The target is acylphosphatase, a small enzyme that hydrolyzes acyl phosphates.

Target sequence: MKKRLEAKVYGRVQVVMFRDFTQRNARKLGLTGFARNETDGTVWVVAEGEEEKLKLLLAKLNRGPMFARVEEVEIEWKEPSGKFRDFAIEYAN

The binder is an antibody Fv, starting from: VH: QVQLVQSGAEVKKPGASVKVSCKAFGYTFTDRGLHWVRQAPGQGLEWVGWILPRYGRTRYAQKFQGRVTMTRDTSISTAYMELSRLRSDDTAVYYCARANANLGKAFDSWGQGTMVTVSS VL: DIQMTQSPSSVSASVGDRVTIACQASQYIYNFLNWYQQRPGKAPQLLIYKASSLQSGVPSRFSGSGSGTDFTLTINSLQPEDFATYYCQQNYSVPLTFGGGTKLEIK

A model of the two together, with the target as the first chain:
Amino acid sequence: MKKRLEAKVYGRVQVVMFRDFTQRNARKLGLTGFARNETDGTVWVVAEGEEEKLKLLLAKLNRGPMFARVEEVEIEWKEPSGKFRDFAIEYAN
Amino acid sequence: QVQLVQSGAEVKKPGASVKVSCKAFGYTFTDRGLHWVRQAPGQGLEWVGWILPRYGRTRYAQKFQGRVTMTRDTSISTAYMELSRLRSDDTAVYYCARANANLGKAFDSWGQGTMVTVSS
Amino acid sequence: DIQMTQSPSSVSASVGDRVTIACQASQYIYNFLNWYQQRPGKAPQLLIYKASSLQSGVPSRFSGSGSGTDFTLTINSLQPEDFATYYCQQNYSVPLTFGGGTKLEIK
């Protein structure tokens, strides 16, 4: 069953290759969407795909890459938009 | 030495509010999330919510939504939990606890607890 | 919400015994499972994080195992100070939830 996971990642999560980490893991899991640095220092992640794969991505986000400090991951489950073809790194502005 | 020191015991009447404080020592207050957990007499542990001191961001367990407010004052390394419209089943010891991201966000330091008694 | 079921709710044991406490999650939580010890009248203290990692200062007679939905805390060679209540806790998703506790009493 396809689902949409929206996640806000708090902590020392910018300048530690977090978006790259997220993209690599999402692509390996066959997920589409994007990851974006936010001006408040958080990372915003939108991922669509199979629910079991999204749960695996969520476990990866809670851990983060080697030098990240993930303080919290706040999530919401939604219906998929179906609009994504790949998993991209997006930039604010 | 990490330490969380809470305010003293409170006795309240139904319908009142209580505000419990939690002062942090021995670490950078804004680097770790703080959680509030309560324990009614003779009962288990119940999560109330968390605050991320750097951001002021909060999340509350649904049963407390609309009655609890968590805040902080970063200048004095202190977090607060205010619970309003108190009722007798809010009688509990309230703990603050530090989540340590290096330990998978496990609660590696707890305050001593604050007894809140709600009675007529 | 993820419900955490601990068993047994209480256990009587003697100094030197080996005790095993089980914790089951209602959903798959990977290794996002922590164990706390609470002595009477005291705040809880962290024993085990990430299902099996021992917190600093915790004696090696404590160990944790499991992943997914089924988890176990084992205490080898019980000491007098180990008579307390033990709680498992998931921190995979909000709301964070605890097991109902296991009270370990002296026989």

The site spans a helix (K55 to R63), a loop bearing R69, and strands carrying Y10, T42 and the acidic E71, E72 and E74. Binder residues are prefixed VH or VL, and unprefixed residues are the target's. Numbering is sequential along each chain.

All structures and binding outcomes here are computed, not measured. Each step modifies the template, the best design so far.

## Step 1: VL F32->D

VL F32, in CDR-L1, rests against A59 and N62. Per the model, aspartate probably lowers affinity, and the template stays. The variant cannot be placed reliably. A short, charged side chain likely covers this helix face poorly.

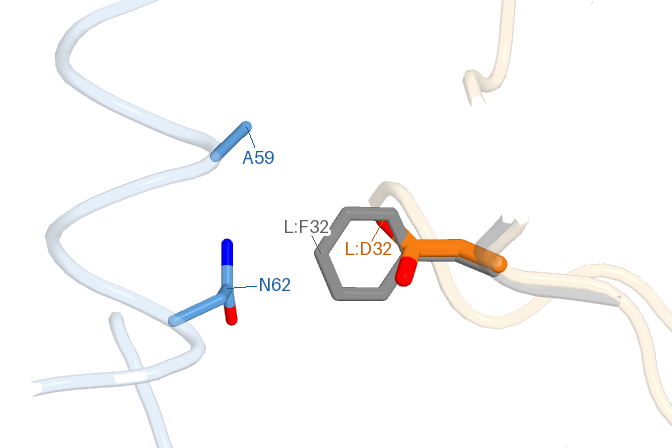
VL F32->D overlaid on the template's pose near A59 and N62, with the old side chain gray, the new one orange and target residues blue. Here and below, any dashes link polar atoms that lie close in one sampled model; a bond that most other predictions lack is treated as absent in the text.

## Step 2: VL Y30->S

VL Y30 lies against L56 and A59. For the serine variant, predicted affinity declines, so tyrosine is kept. No dependable binding geometry emerges, perhaps because serine is too small to cover these nonpolar residues.

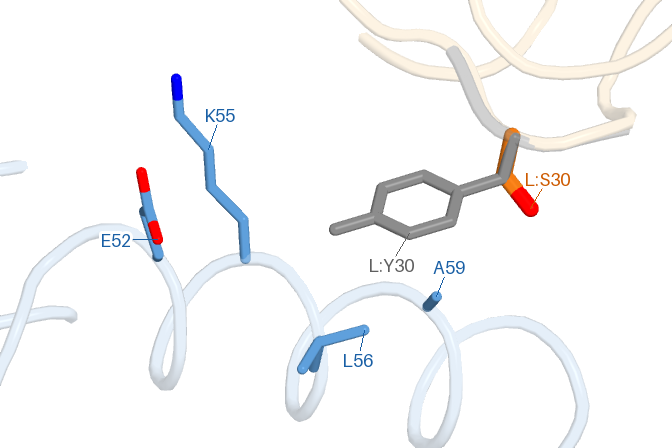
VL Y30->S overlaid on the template's pose near E52, K55, L56 and A59.

## Step 3: VL Y92->F

VL Y92, in CDR-L3, hydrogen-bonds to the K55 backbone. With phenylalanine in place, modelled binding is far stronger, and this becomes the template.

The ring now sits against L58 and A59, while R63 gains a hydrogen bond from VL N31 and contact with VL K50. Removing the hydroxyl plausibly lets the ring settle onto nonpolar surface.

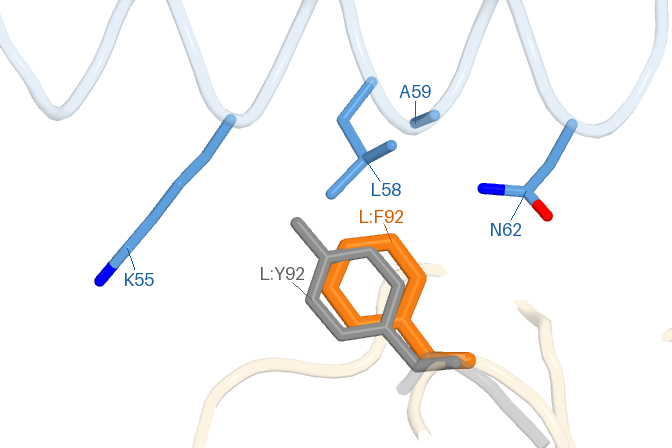
VL Y92->F with K55, L58, A59 and N62.

## Step 4: VH R32->E

VH R32, in CDR-H1, sits near the similarly charged R69. Per the model, glutamate probably lowers affinity sharply, and arginine stays. The variant's placement is uncertain. Charge reversal should relieve repulsion, so the contacts do not explain this result.

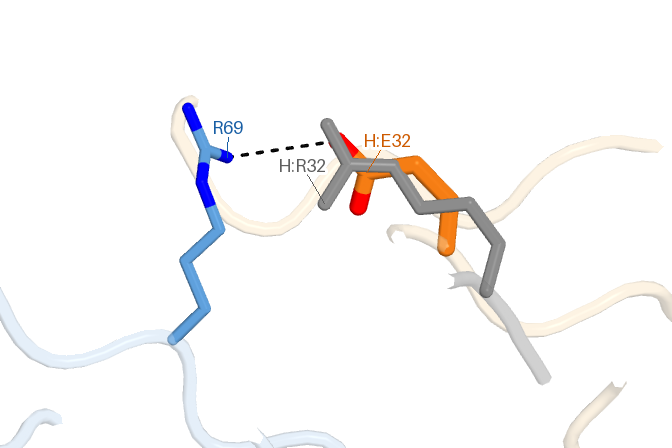
VH R32->E beside R69.

## Step 5: VH G104->A

VH G104, in CDR-H3, only grazes R63. For the alanine variant, predicted affinity declines steeply, and the template stands. No reliable complex is modelled. The loop may need glycine's backbone freedom or lack room for a methyl group.

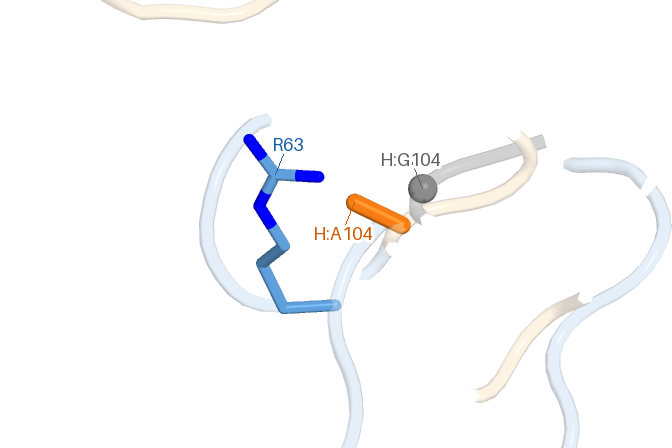
VH G104->A beside R63.

## Step 6: VH G33->L

VH G33, in CDR-H1, makes marginal contact with E71. With leucine in place, computed binding is much weaker, so glycine remains.

Leucine contacts E72 and forms a backbone hydrogen bond to E71, which also gains a salt bridge from VH R32. However, hydrogen bonds from VH D31 to R69 and VH Y55 to G11 disappear, and VH L52 leaves E72. The added bulk seemingly displaces its neighbors.

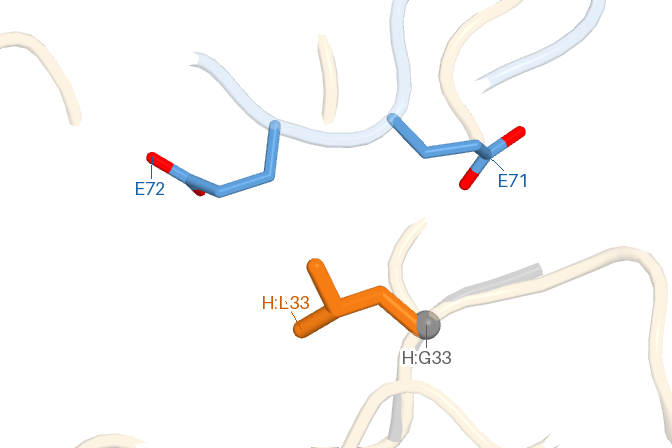
VH G33->L with E71 and E72.

## Step 7: VH K105->M + VL F32->M

VH K105 hydrogen-bonds to N62, lies against E71 and forms a salt bridge with E72. VL F32 covers A59, N62 and R63. Per the model, the pair probably lowers affinity greatly, and neither is kept.

The binding mode becomes uncertain. Losing the charge, the ring or both could be responsible.

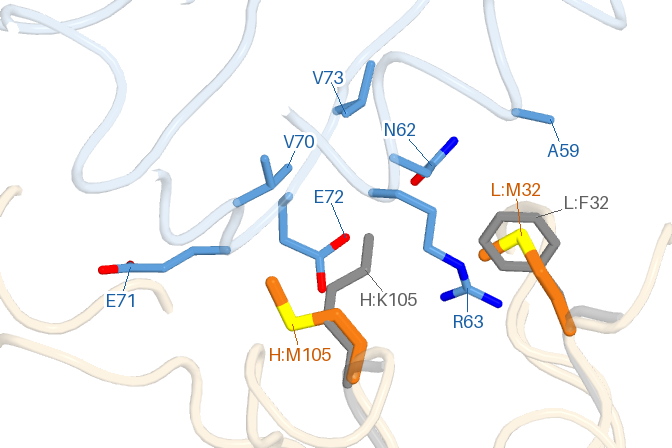
VH K105->M + VL F32->M overlaid on the template's pose near A59, N62, R63, E71 and E72.

## Step 8: VH W50->Y

VH W50, in CDR-H2, leans on E72. For the tyrosine variant, predicted affinity declines, and tryptophan stays.

Tyrosine keeps that contact and adds a hydrogen bond to E72, which also pairs with VH R57. But salt bridges from VH K105 to E72 and VH R59 to E74 are lost, suggesting a less favorable charge network.

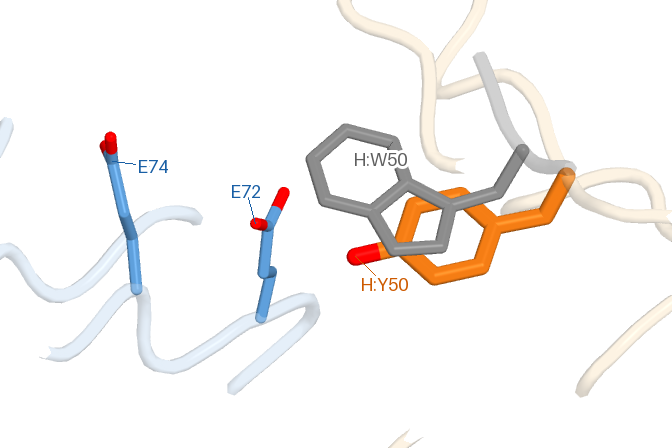
VH W50->Y with E72 and E74.

## Step 9: VL S93->I

VL S93, in CDR-L3, has no consistent target contact. With isoleucine in place, modelled binding is far stronger, and the substitution joins the template.

Isoleucine reaches L58, while VH D31 loses its packing against R69. Burying more of the helix's hydrophobic surface likely outweighs that loss.

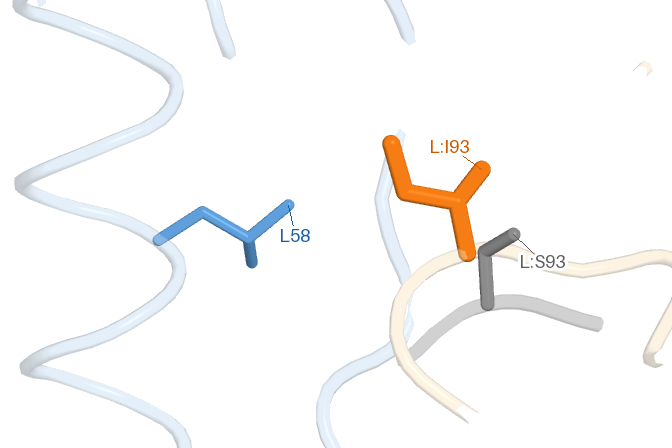
VL S93->I beside L58.

## Step 10: VH G56->D + VL V94->A

Neither VH G56 in CDR-H2 nor VL V94 in CDR-L3 regularly touches the target. Per the model, the pair probably boosts affinity, and both carry forward.

The new residues make no lasting contact either, so the contacts do not explain the gain, and neither substitution can be credited alone.

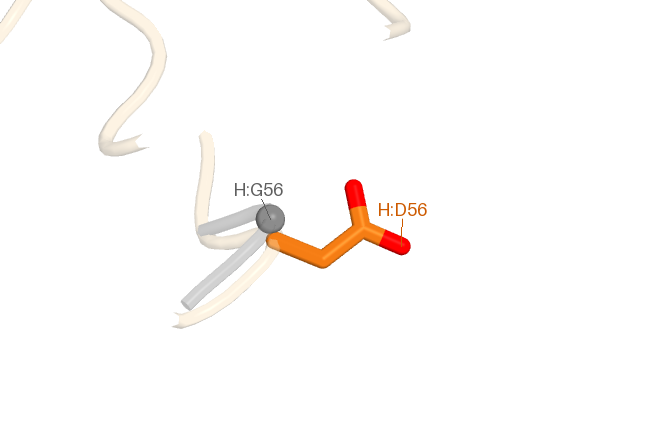
VH G56->D, with no target residue close enough to draw.

## Step 11: VH N102->Y + VL F32->E

VH N102, in CDR-H3, brushes R69, and VL F32 covers A59 and N62. For this variant, predicted affinity declines, and the template is unchanged.

Tyrosine rests on R69, while glutamate hydrogen-bonds to N62 but leaves A59. Loss of the VL ring would fit steps 1 and 7, though its effect is not isolated here.

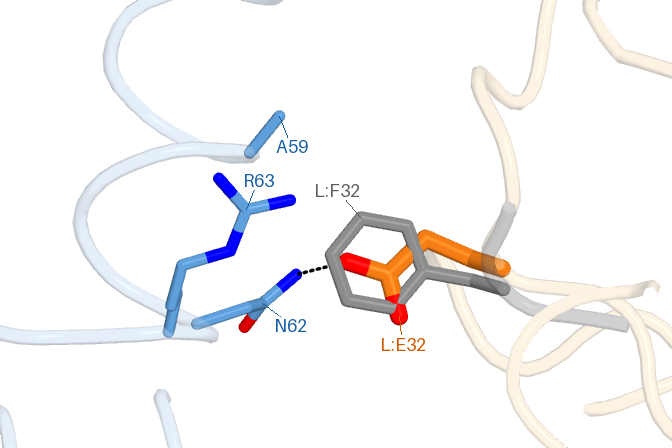
VL F32->E with A59, N62 and R63.

## Step 12: VH L52->R + VH R57->K

Both CDR-H2 residues touch Y10. VH L52 also meets E72, and VH R57 forms a salt bridge with E74. With both substitutions in place, computed binding is much weaker, and both are dropped.

The new arginine contacts Y10 and E71, while lysine keeps the E74 bridge but leaves Y10. The VH Y55 bond to G11 and the VH K105 bridge to E72 vanish. Shape appears to matter here beyond positive charge.

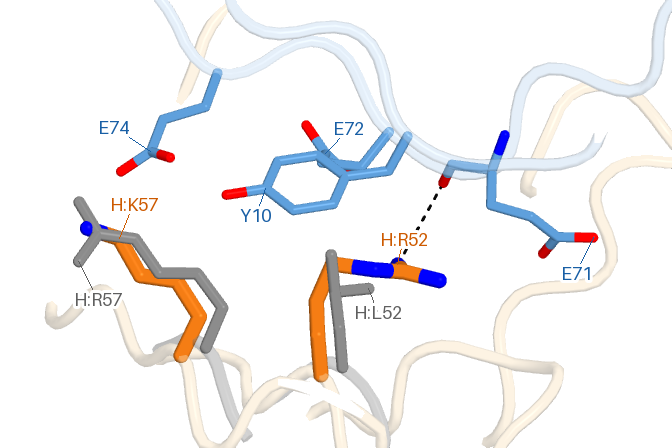
VH L52->R + VH R57->K with Y10, E71, E72 and E74.

## Step 13: VL F92->K

VL F92 nestles against K55, L58 and A59. Per the model, lysine probably lowers affinity severely, so phenylalanine stays.

Lysine merely skims N62, and hydrogen bonds from VL Q27 to K55 and VH R59 to the I75 backbone are lost. A positive charge likely suits neither the nonpolar patch nor neighboring K55.

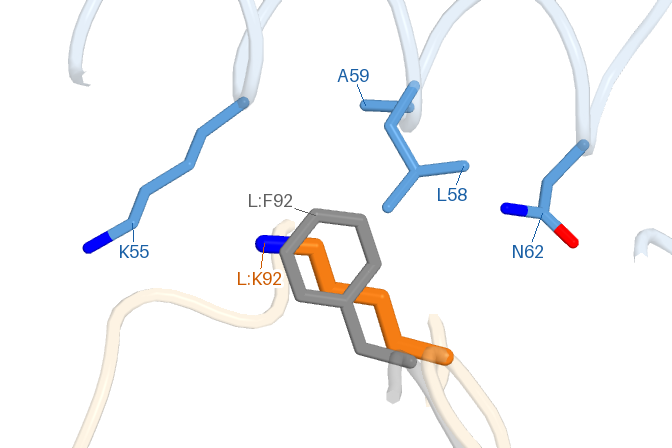
VL F92->K with K55, L58, A59 and N62.

## Step 14: VH A101->P

VH A101, in CDR-H3, contacts R69 and E71. For the proline variant, predicted affinity holds steady, and the template keeps alanine. Proline retains both contacts and adds V70, suggesting that either compact side chain fits.

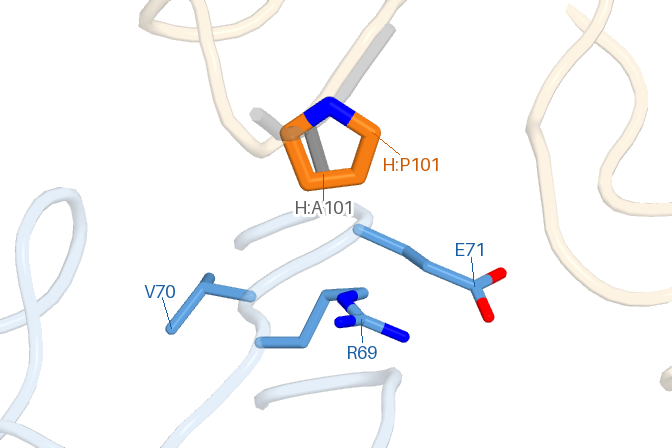
VH A101->P with R69, V70 and E71.

## Step 15: VH R57->L + VH K105->N

VH R57 engages Y10 and E74, and VH K105 engages N62, E71 and E72. With both replaced, modelled binding is far weaker, and the template stands.

The model finds no convincing arrangement. Removing both salt-bridging charges opposite the acidic strand is a plausible cause, though their shares are unknown.

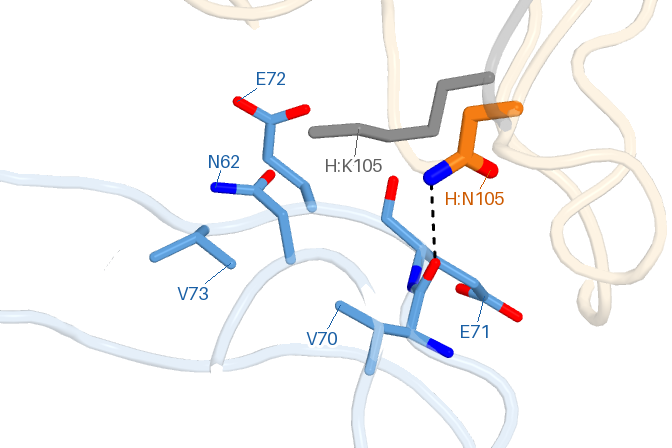
VH K105->N with N62, V70, E71, E72 and V73.

## Step 16: VH Y55->M

VH Y55, in CDR-H2, lies against Y10 and T42 and hydrogen-bonds to the G11 backbone. Per the model, methionine probably lowers affinity, and tyrosine is retained.

Methionine touches Y10, D40 and T42 but loses the G11 bond. VH W50 also leaves E74, and VH R59 loses its bond to I75. New hydrogen bonds elsewhere apparently do not compensate.

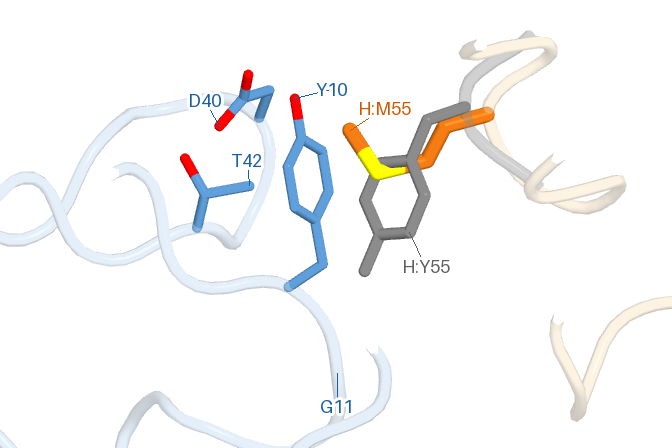
VH Y55->M with Y10, G11, D40 and T42.

## Step 17: VH D31->T

VH D31, in CDR-H1, lightly touches R69 and E71. For the threonine variant, predicted affinity holds steady, so the template is unchanged.

Threonine grazes E71, and VH R59 trades its I75 hydrogen bond for a salt bridge with E76. This peripheral side chain probably contributes little.

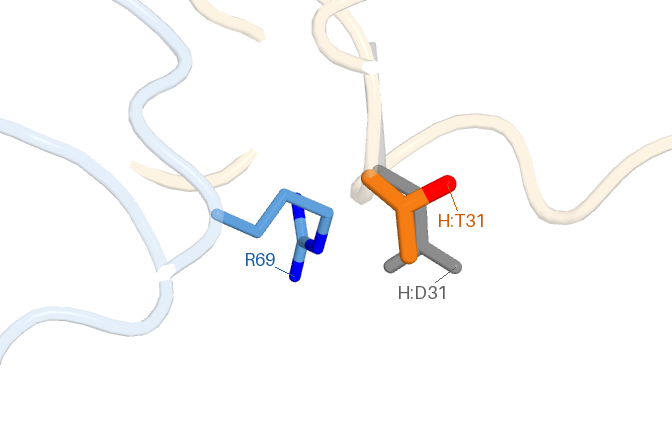
VH D31->T beside R69.

## The final template

The best design comes from step 10 and carries VH G56->D + VL Y92->F + VL S93->I + VL V94->A. It is predicted to bind far more strongly than the start, with a confidently modelled interface.

Final sequence: VH: QVQLVQSGAEVKKPGASVKVSCKAFGYTFTDRGLHWVRQAPGQGLEWVGWILPRYDRTRYAQKFQGRVTMTRDTSISTAYMELSRLRSDDTAVYYCARANANLGKAFDSWGQGTMVTVSS VL: DIQMTQSPSSVSASVGDRVTIACQASQYIYNFLNWYQQRPGKAPQLLIYKASSLQSGVPSRFSGSGSGTDFTLTINSLQPEDFATYYCQQNFIAPLTFGGGTKLEIK

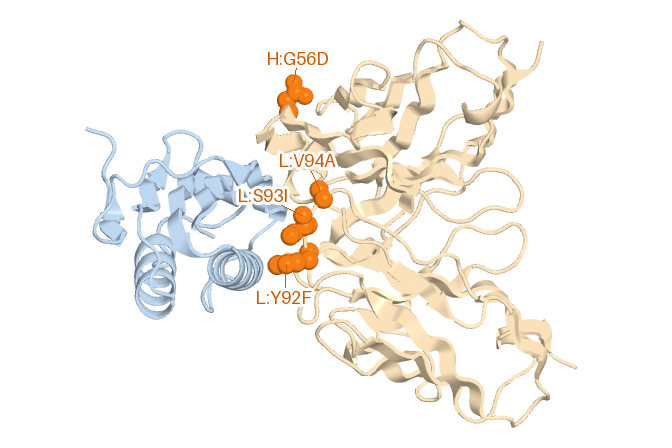
The final complex, with the target pale blue, the binder pale orange and side chains that differ from the start as orange spheres.

## What the target favors

Against the helix, the predictions favor hydrophobic coverage: phenylalanine at VL 92 and isoleucine at VL 93 over L58, with aromatic rings at VL 30 and VL 32 around A59.

Along the strands, they favor VH W50 against E72 and E74, and VH Y55 bonded to the G11 backbone. Paired substitutions also support keeping nonpolar VH L52 and the positive VH R57 and VH K105. VH D56 and VL A94 are favored as a pair, while VH 31 and VH 101 tolerate the changes tried.

The predictions disfavor enlarging VH G33 or VH G104, reversing the charge of VH R32, and replacing the helix-facing rings with small polar or charged side chains.